Substitutions in a nanobody designed against a Chloroflexota MPN domain protein

A loop tryptophan, contacted by several binder side chains, was the most distinctive residue of the site on the target, an MPN domain-containing protein from Chloroflexota. All structures and binding changes described here were computed, not measured.

Target sequence: MSTLRLHLSAALRAALEAEARQGAPNEVCGVLGGIWRGAIGYATCHIAVPNIAPTPQTHFVMDHGVMVAAIEALERARRDLIGVYHSHPCSAPIPSPADLAACAWIATPYLIIGYAATQPTLAAWLLNGATFTHLLLI

Starting nanobody: QVQLVESGGGLVQAGGSLRLSCAASGSTSGIYNMGWYRQAPGKQRDFLAVITRGGITLYADSVKGRFTISRDNAKNTAYLQMNSLKVEDTAVYYCAAIVSGRRVRLYWGQGTQVTVSS

Predicted complex (target, then binder):
């Protein structure tokens, strides 16, 4: 039985880290495009979505019109929306209480880019009922 | 897997009101949000409003204060109350739903015509 895994290409990892750094001290957010092959989701691209939260240093709210357009763009490119991402500009890539309260992405990979230290770290999660569990990032 | 059916469109005079409904059926437990869009002939589709399962709402600036989105989770139905209608609100109005999962899916209704006469 294969455990679910999320694969990020090296180019995608670098692009997400750069976007998160450039957006600090605000959280950035968006969607991941790719495909599933068995238990592995291969993320190969991303589409940034403006964060329209009133307090963007600690919260994110995706612009939903842009998010719908992003889903449609991925469909035209024959890719699936297989994940959502956001950044923690000053903390570890661990879902906050605000993330838990706001997230309704059941069974969708939830990627966080965190800057608790100078070097960023990435972690992926799945929402199971009321809690996030680790999703293996490869 | 999700079907959306809009109703409540029609002809109304400027300054009037209409209430649109969007009933969702099928695999509705994964619906992340339901929203309303419109498209006039020859124009791009415009975002109007969205409501999440938890009741958080967002509005386009063009309709803020005039339109109100709500939902009845027991009926899997979203509503758009449209007040102070203008001729420029004439369009086909579409319901959309985003469904979470390994592959996030976007579903559209068939659309309902709203015509605002002067």
């Amino acid at each position: 039985m294969s455990t679910l895994r999320l694969h990020l290409s090296a180019a995608l990892r670098a692009a997400l880290e750069a976007e998160a750094r450039q957006g600090a001290p605000n959280e950035v957010c968006g969607v991941l495009g790719g495909i599933w092959r068995g238990a592995i989701g291969y993320a190969t691209c991303h589409i940034a979505v403006p964060n329209i939260a009133p307090t963007p240093q600690t919260h994110f709210v995706m612009d939903h019109g842009v998010m719908v357009a992003a889903i449609e763009a991925l469909e035209r490119a024959r890719r699936d929306l297989i994940g959502v991402y956001h950044s923690h500009p000053c903390s570890a890539p661990i879902p906050s209480p605000a993330d838990l309260a706001a997230c309704a992405w059941i069974a969708t990979p939830y990627l966080i880019i965190g800057y608790a230290a100078t070097q960023p770290t990435l972690a992926a999660w799945l929402l199971n009922g009321a809690t996030f569990t680790h999703l293996l990032l490869i | 897997q999700v079907q959306l059916v809009e109703s409540g469109g029609g002809l109304v005079q400027a300054g009037g009101s209409l209430r649109l409904s969007c009933a969702a059926s099928g695999s509705t437990s994964g619906i992340y949000n339901m929203g309303w869009y419109r498209q006039a002939p020859g124009k791009q589709r415009d975002f109007l409003a969205v409501i999440t399962r938890g009741g958080i709402t967002l509005y386009a600036d063009s309709v803020k204060g005039r339109f109100t989105i709500s939902r009845d989770n027991a009926k899997n139905t979203a509503y758009l109350q449209m007040n102070s209608l203008k001729v420029e609100d004439t369009a086909v109005y579409y319901c959309a739903a985003i469904v979470s999962g390994r592959r996030v899916r976007l579903y559209w209704g068939q659309g309902t015509q709203v015509t605002v006469s002067s």

Residues are numbered sequentially along each chain, not by an antibody scheme. The binder's CDR1 and CDR3 met at that tryptophan, W105, while its framework lay against the target helix bearing H64, V68 and E72. Each trial modified the best design so far and was compared with it.

Trial 1 made R103Q and R105N in CDR3, replacing arginines that formed salt bridges with target D80. The variant came out far behind in the prediction and could not be placed reliably on the target. Removing positive charge beside the aspartate was the likely cause, although the substitutions were not tested separately.

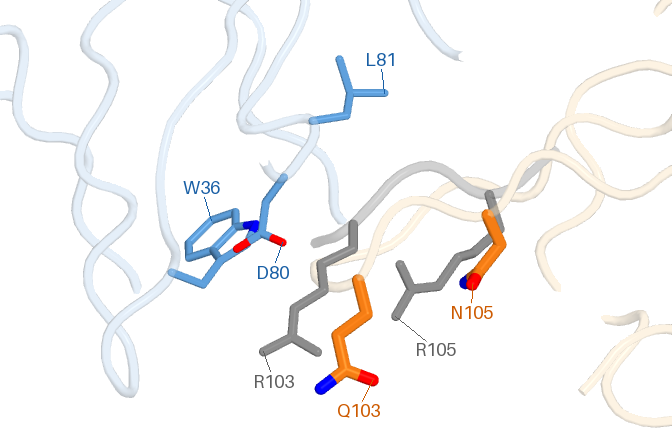
R103Q and R105N near target W36, D80 and L81, with old side chains gray, new ones orange and target residues blue. Only one of the repeated predictions is pictured each time, with dashes for its possible hydrogen bonds; only those that persist from model to model count as bonds in the text.

In trial 2, G101R replaced a CDR3 glycine whose backbone hydrogen-bonded to target T108 and the backbone of I106. It was predicted to destabilize the complex greatly, and no dependable binding geometry emerged. Such a close backbone approach probably left little room for arginine.

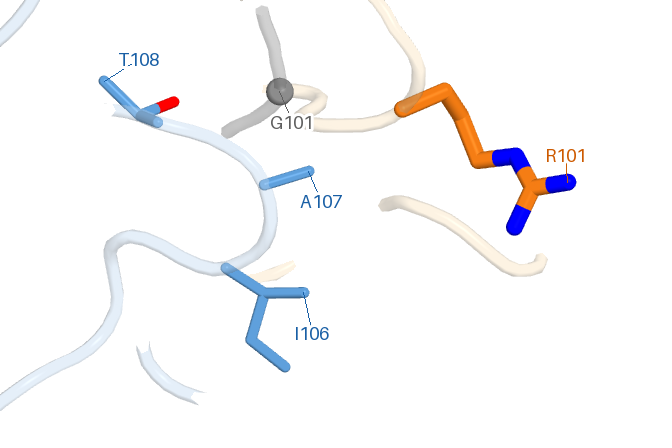
G101R beside target I106, A107 and T108.

Trial 3 changed the same glycine, pairing G101H with V104F. The CDR3 valine had rested against target L81, W105 and T108, with a backbone hydrogen bond to L81. This pair fell far behind in the prediction. Its contacts were uncertain, but either ring could have crowded the closely fitted loop.

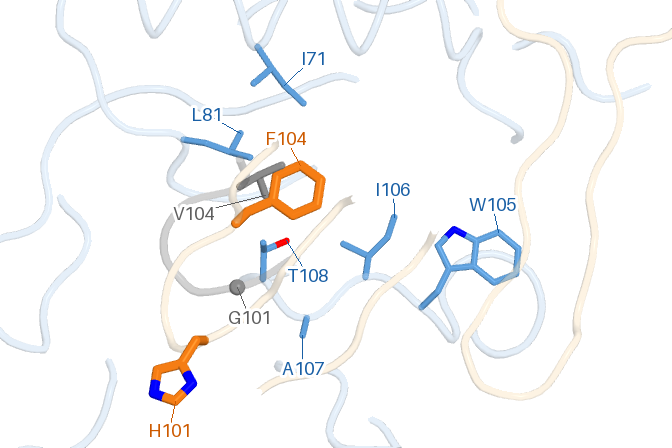
G101H and V104F among target L81, W105, I106 and T108.

Trial 4 combined Y32F in CDR1 with R102K in CDR3. The tyrosine had touched target A104 and W105, while the arginine lay on target W36 and hydrogen-bonded to the G38 backbone. Strong destabilization was predicted, with no trustworthy placement. Lysine keeps the charge but lacks arginine's flat guanidinium group, which may have mattered, as may the missing tyrosine hydroxyl.

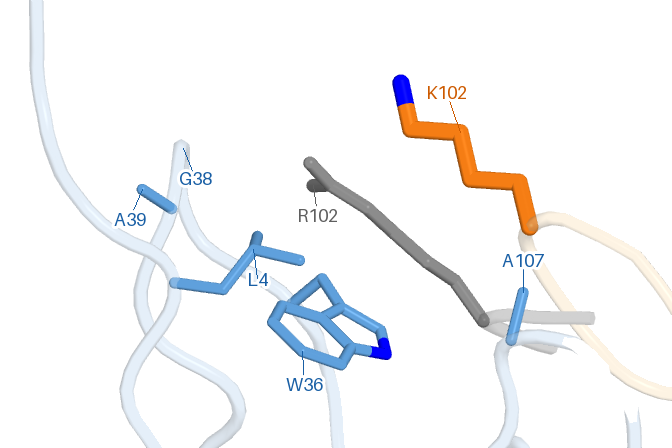
R102K near target W36, G38 and A107, with the variant laid onto the earlier design's pose.

The CDR3 substitutions of trial 5 were S100G and V104I. The serine had contacted target W105 and hydrogen-bonded to the I106 backbone, and the valine sat against target L81, W105 and T108. The variant came out behind in the prediction. Glycine lost the hydrogen bond and only grazed the target, whereas isoleucine kept valine's contacts and added target G83. Losing the serine seemed the likelier cause, though crowding by isoleucine remained possible.

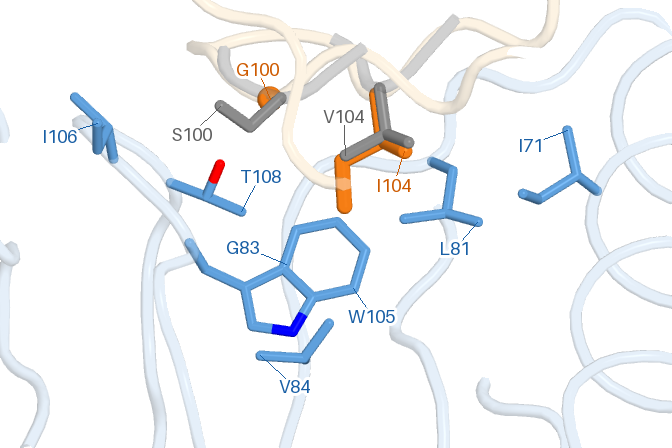
S100G and V104I with target L81, G83, W105 and I106.

Trial 6 introduced R102N alone, at the arginine touching target W36 and G38. The complex was predicted to be much less stable. Asparagine scarcely reached W36, and binder V104 lost its backbone bond to target L81, suggesting that the disturbance spread along CDR3.

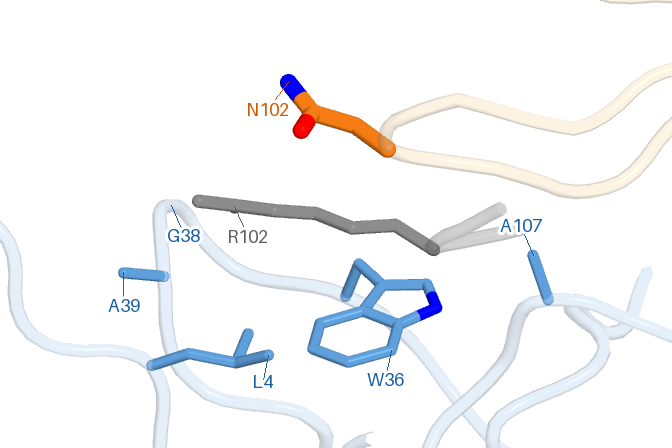
R102N near target W36, G38 and A107.

In trial 7, L106F altered the CDR3 leucine nestled against target V68, I71 and E72. The prediction put it far behind and left its position on the target unresolved. A rigid aromatic ring probably fitted this helix surface less well than leucine.

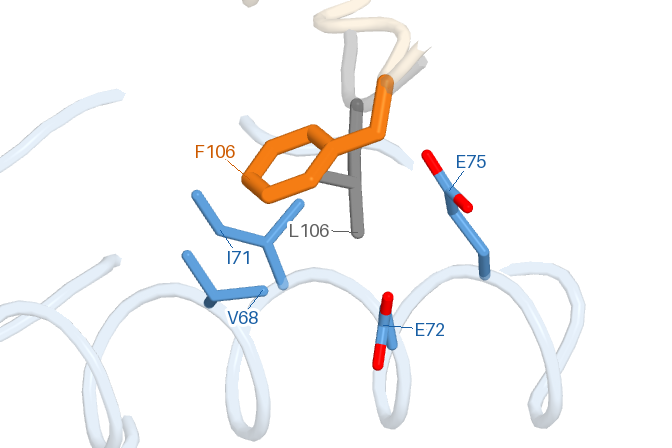
L106F facing target V68, I71, E72 and E75.

Trial 8 joined L106R, at that same leucine, with Y32W, at the tyrosine beside target A104 and W105. Together they were predicted to destabilize the complex severely. No reliable contacts could be assigned, but charge against target V68 and I71, or a larger ring beside W105, could have been responsible.

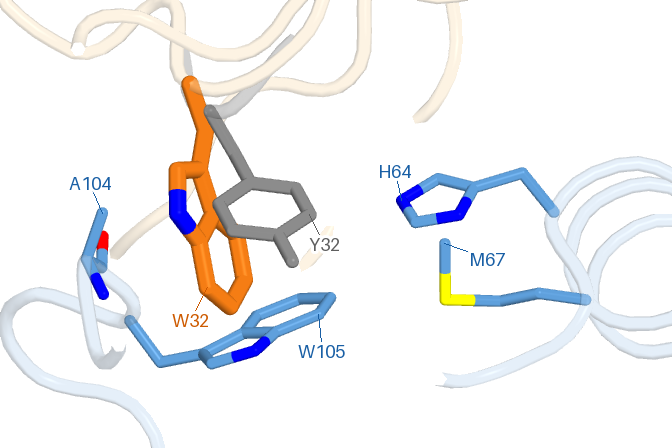
Y32W near target M67, A104 and W105, with the variant superimposed on the earlier design's pose.

Trial 9 made L58Q in CDR2, where leucine had touched target I52. This substitution was predicted to stabilize the complex and was carried forward. Glutamine kept the I52 contact, leaned on target H64 and hydrogen-bonded to the backbone of M62 and H64, while binder F47 also gained contact with H64. The amide apparently satisfied backbone groups that leucine could not, without sacrificing packing.

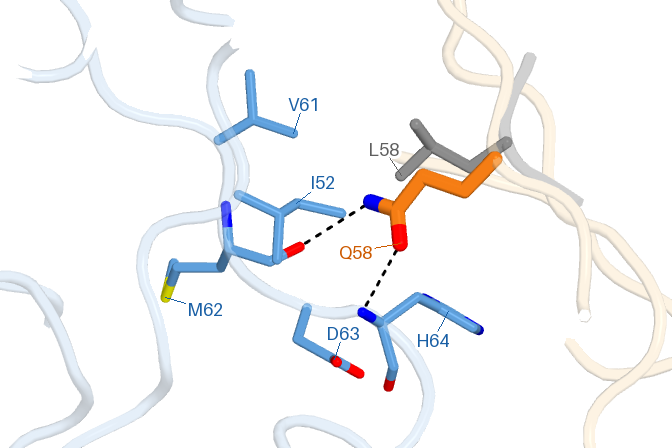
L58Q alongside target I52, M62 and H64.

In trial 10, R102F replaced the arginine that now lay against target L4 and W36 and still bonded to G38. It came out behind in the prediction. Phenylalanine preserved the packing and the backbone's own hydrogen bonds but lost the G38 bond, and the salt bridge from binder R105 to target D80 disappeared. A flat nonpolar surface seemed to replace only part of what arginine supplied.

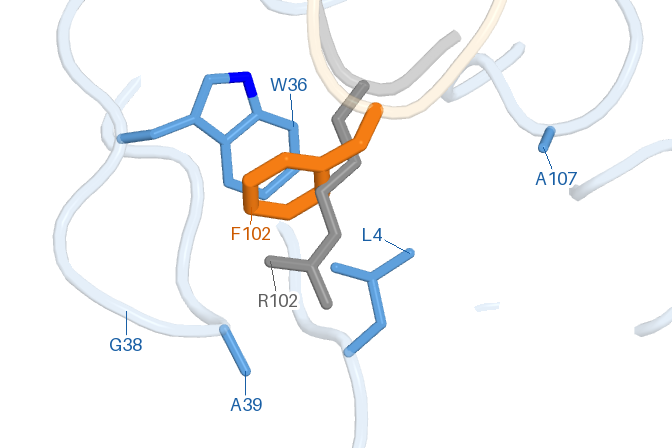
R102F near target L4, W36 and G38.

Trial 11 tested G101S, at the glycine bonded to target I106 and T108. Serine was predicted to destabilize the complex. The T108 bond survived but the backbone pairing with I106 did not, suggesting that even a small side chain hindered the approach or conformation that glycine allowed.

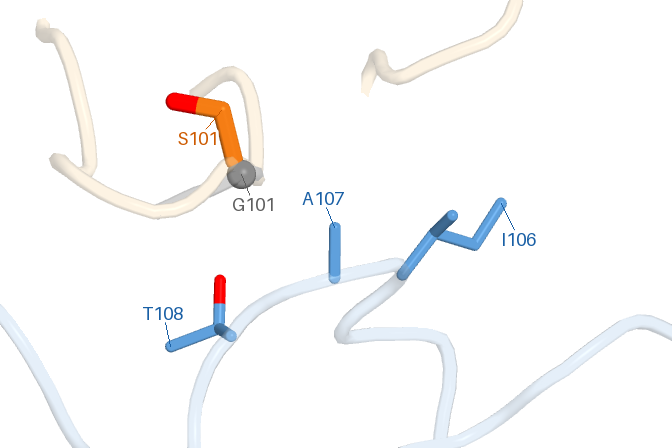
G101S beside target I106, A107 and T108.

Trial 12 paired N33S in CDR1 with R53G in CDR2. The asparagine had hydrogen-bonded to target H64, and the arginine had no lasting contact with the target. The pair came out ahead in the prediction, and both substitutions entered the best design so far. Serine retained the H64 bond and glycine merely brushed target A104, so the contacts neither explained the gain nor showed which substitution produced it.

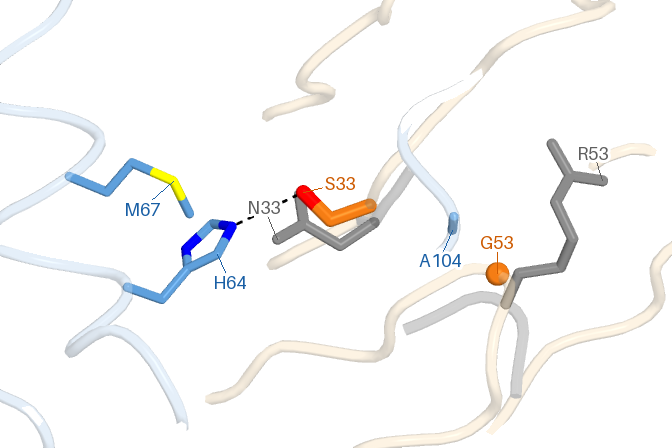
N33S and R53G with target H64, M67 and A104.

In trial 13, G30K changed a CDR1 glycine that had not consistently touched the target. Predicted stability was essentially unchanged, and the substitution was not kept. Lysine reached target I106, but this peripheral contact may have been too weak to offset restraining a flexible side chain.

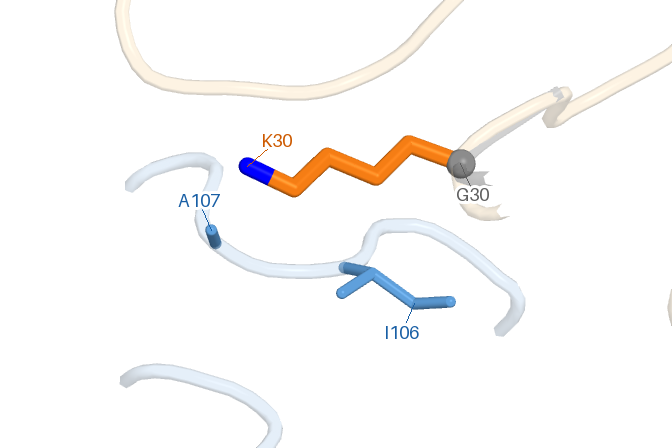
G30K near target I106 and A107.

Trial 14 combined Y32F, at the tyrosine against target M67, A104 and W105, with V104T, at the valine against target L81, W105 and T108. The variant finished far behind in the prediction. Phenylalanine kept the ring contacts, threonine exchanged packing on T108 for a hydrogen bond, and binder S100 lost its packing against target I106. Burying a hydroxyl among nonpolar residues may have been costly, but Y32F, also present in trial 4, could not be excluded.

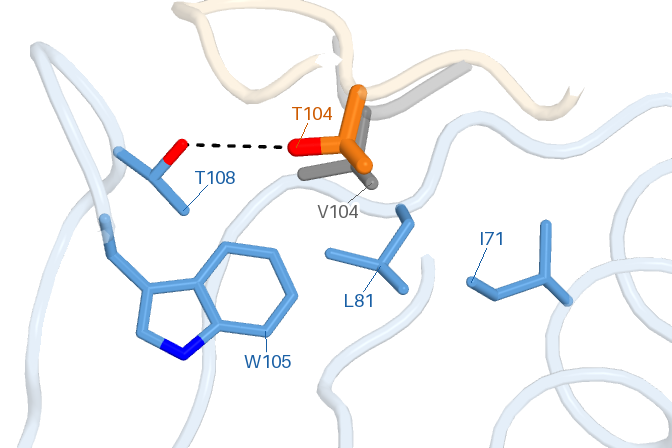
V104T among target I71, L81, W105 and T108.

Trial 15 made G53R and R102G. The glycine had skimmed target A104, and the arginine had engaged target L4, W36 and G38. The combination was predicted to destabilize the complex. Binder R53 settled against target A104 and I106, but G102 made almost no contact, and neighboring G101 and V104 lost their bonds to target T108 and L81, respectively. As in trial 6, removing R102 probably loosened CDR3, though G53R may also have contributed.

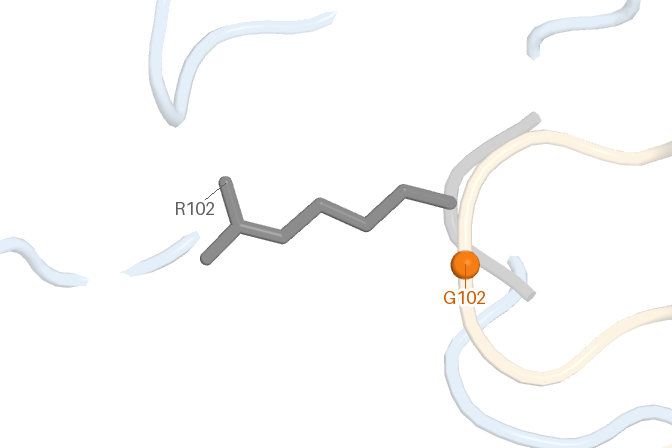
R102G, with the old binder laid onto the new pose and no target residue close enough to be drawn.

In trial 16, G53S replaced the glycine in glancing contact with target A104. It came out neither ahead nor behind in the prediction and was not retained. Serine touched A104 just as lightly, suggesting that either small residue suited this position.

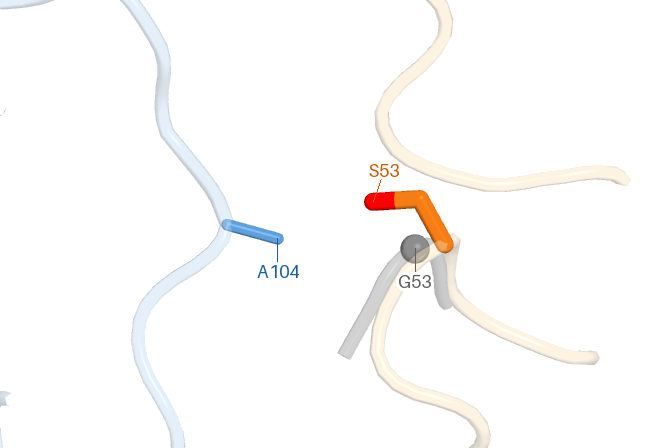
G53S near target A104.

The best design overall came from trial 12 and carried N33S, R53G and L58Q. It came out far ahead of the starting nanobody in the prediction, with a confidently modelled interface.

Final nanobody: QVQLVESGGGLVQAGGSLRLSCAASGSTSGIYSMGWYRQAPGKQRDFLAVITGGGITQYADSVKGRFTISRDNAKNTAYLQMNSLKVEDTAVYYCAAIVSGRRVRLYWGQGTQVTVSS

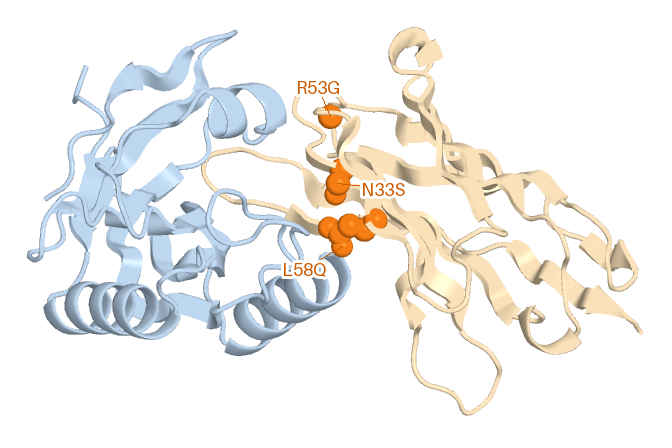
The final complex, with the target pale blue, the binder pale orange and side chains that differ from the start as orange spheres.

The predictions favored a CDR3 fitted closely to the target backbone. Single substitutions supported glycine at binder position 101 beside target I106, arginine at 102 against target W36 and G38, and leucine at 106 on the helix. Paired substitutions suggested, less firmly, keeping binder Y32, S100 and V104 around target W105 and positive charge near target D80, where R103 kept its salt bridge in the final design.

Around target H64, the predictions favored glutamine at binder position 58, able both to pack and to hydrogen-bond with the backbone, along with the combination of serine at 33 and a small residue at 53. Binder Y37, R45, F47, V50, I98 and W108 covered the helix but were never varied. The changes to avoid, by these predictions, were adding a side chain at 101, replacing R102, neutralizing the arginines near target D80, and putting bulkier or polar residues at binder positions 104 and 106.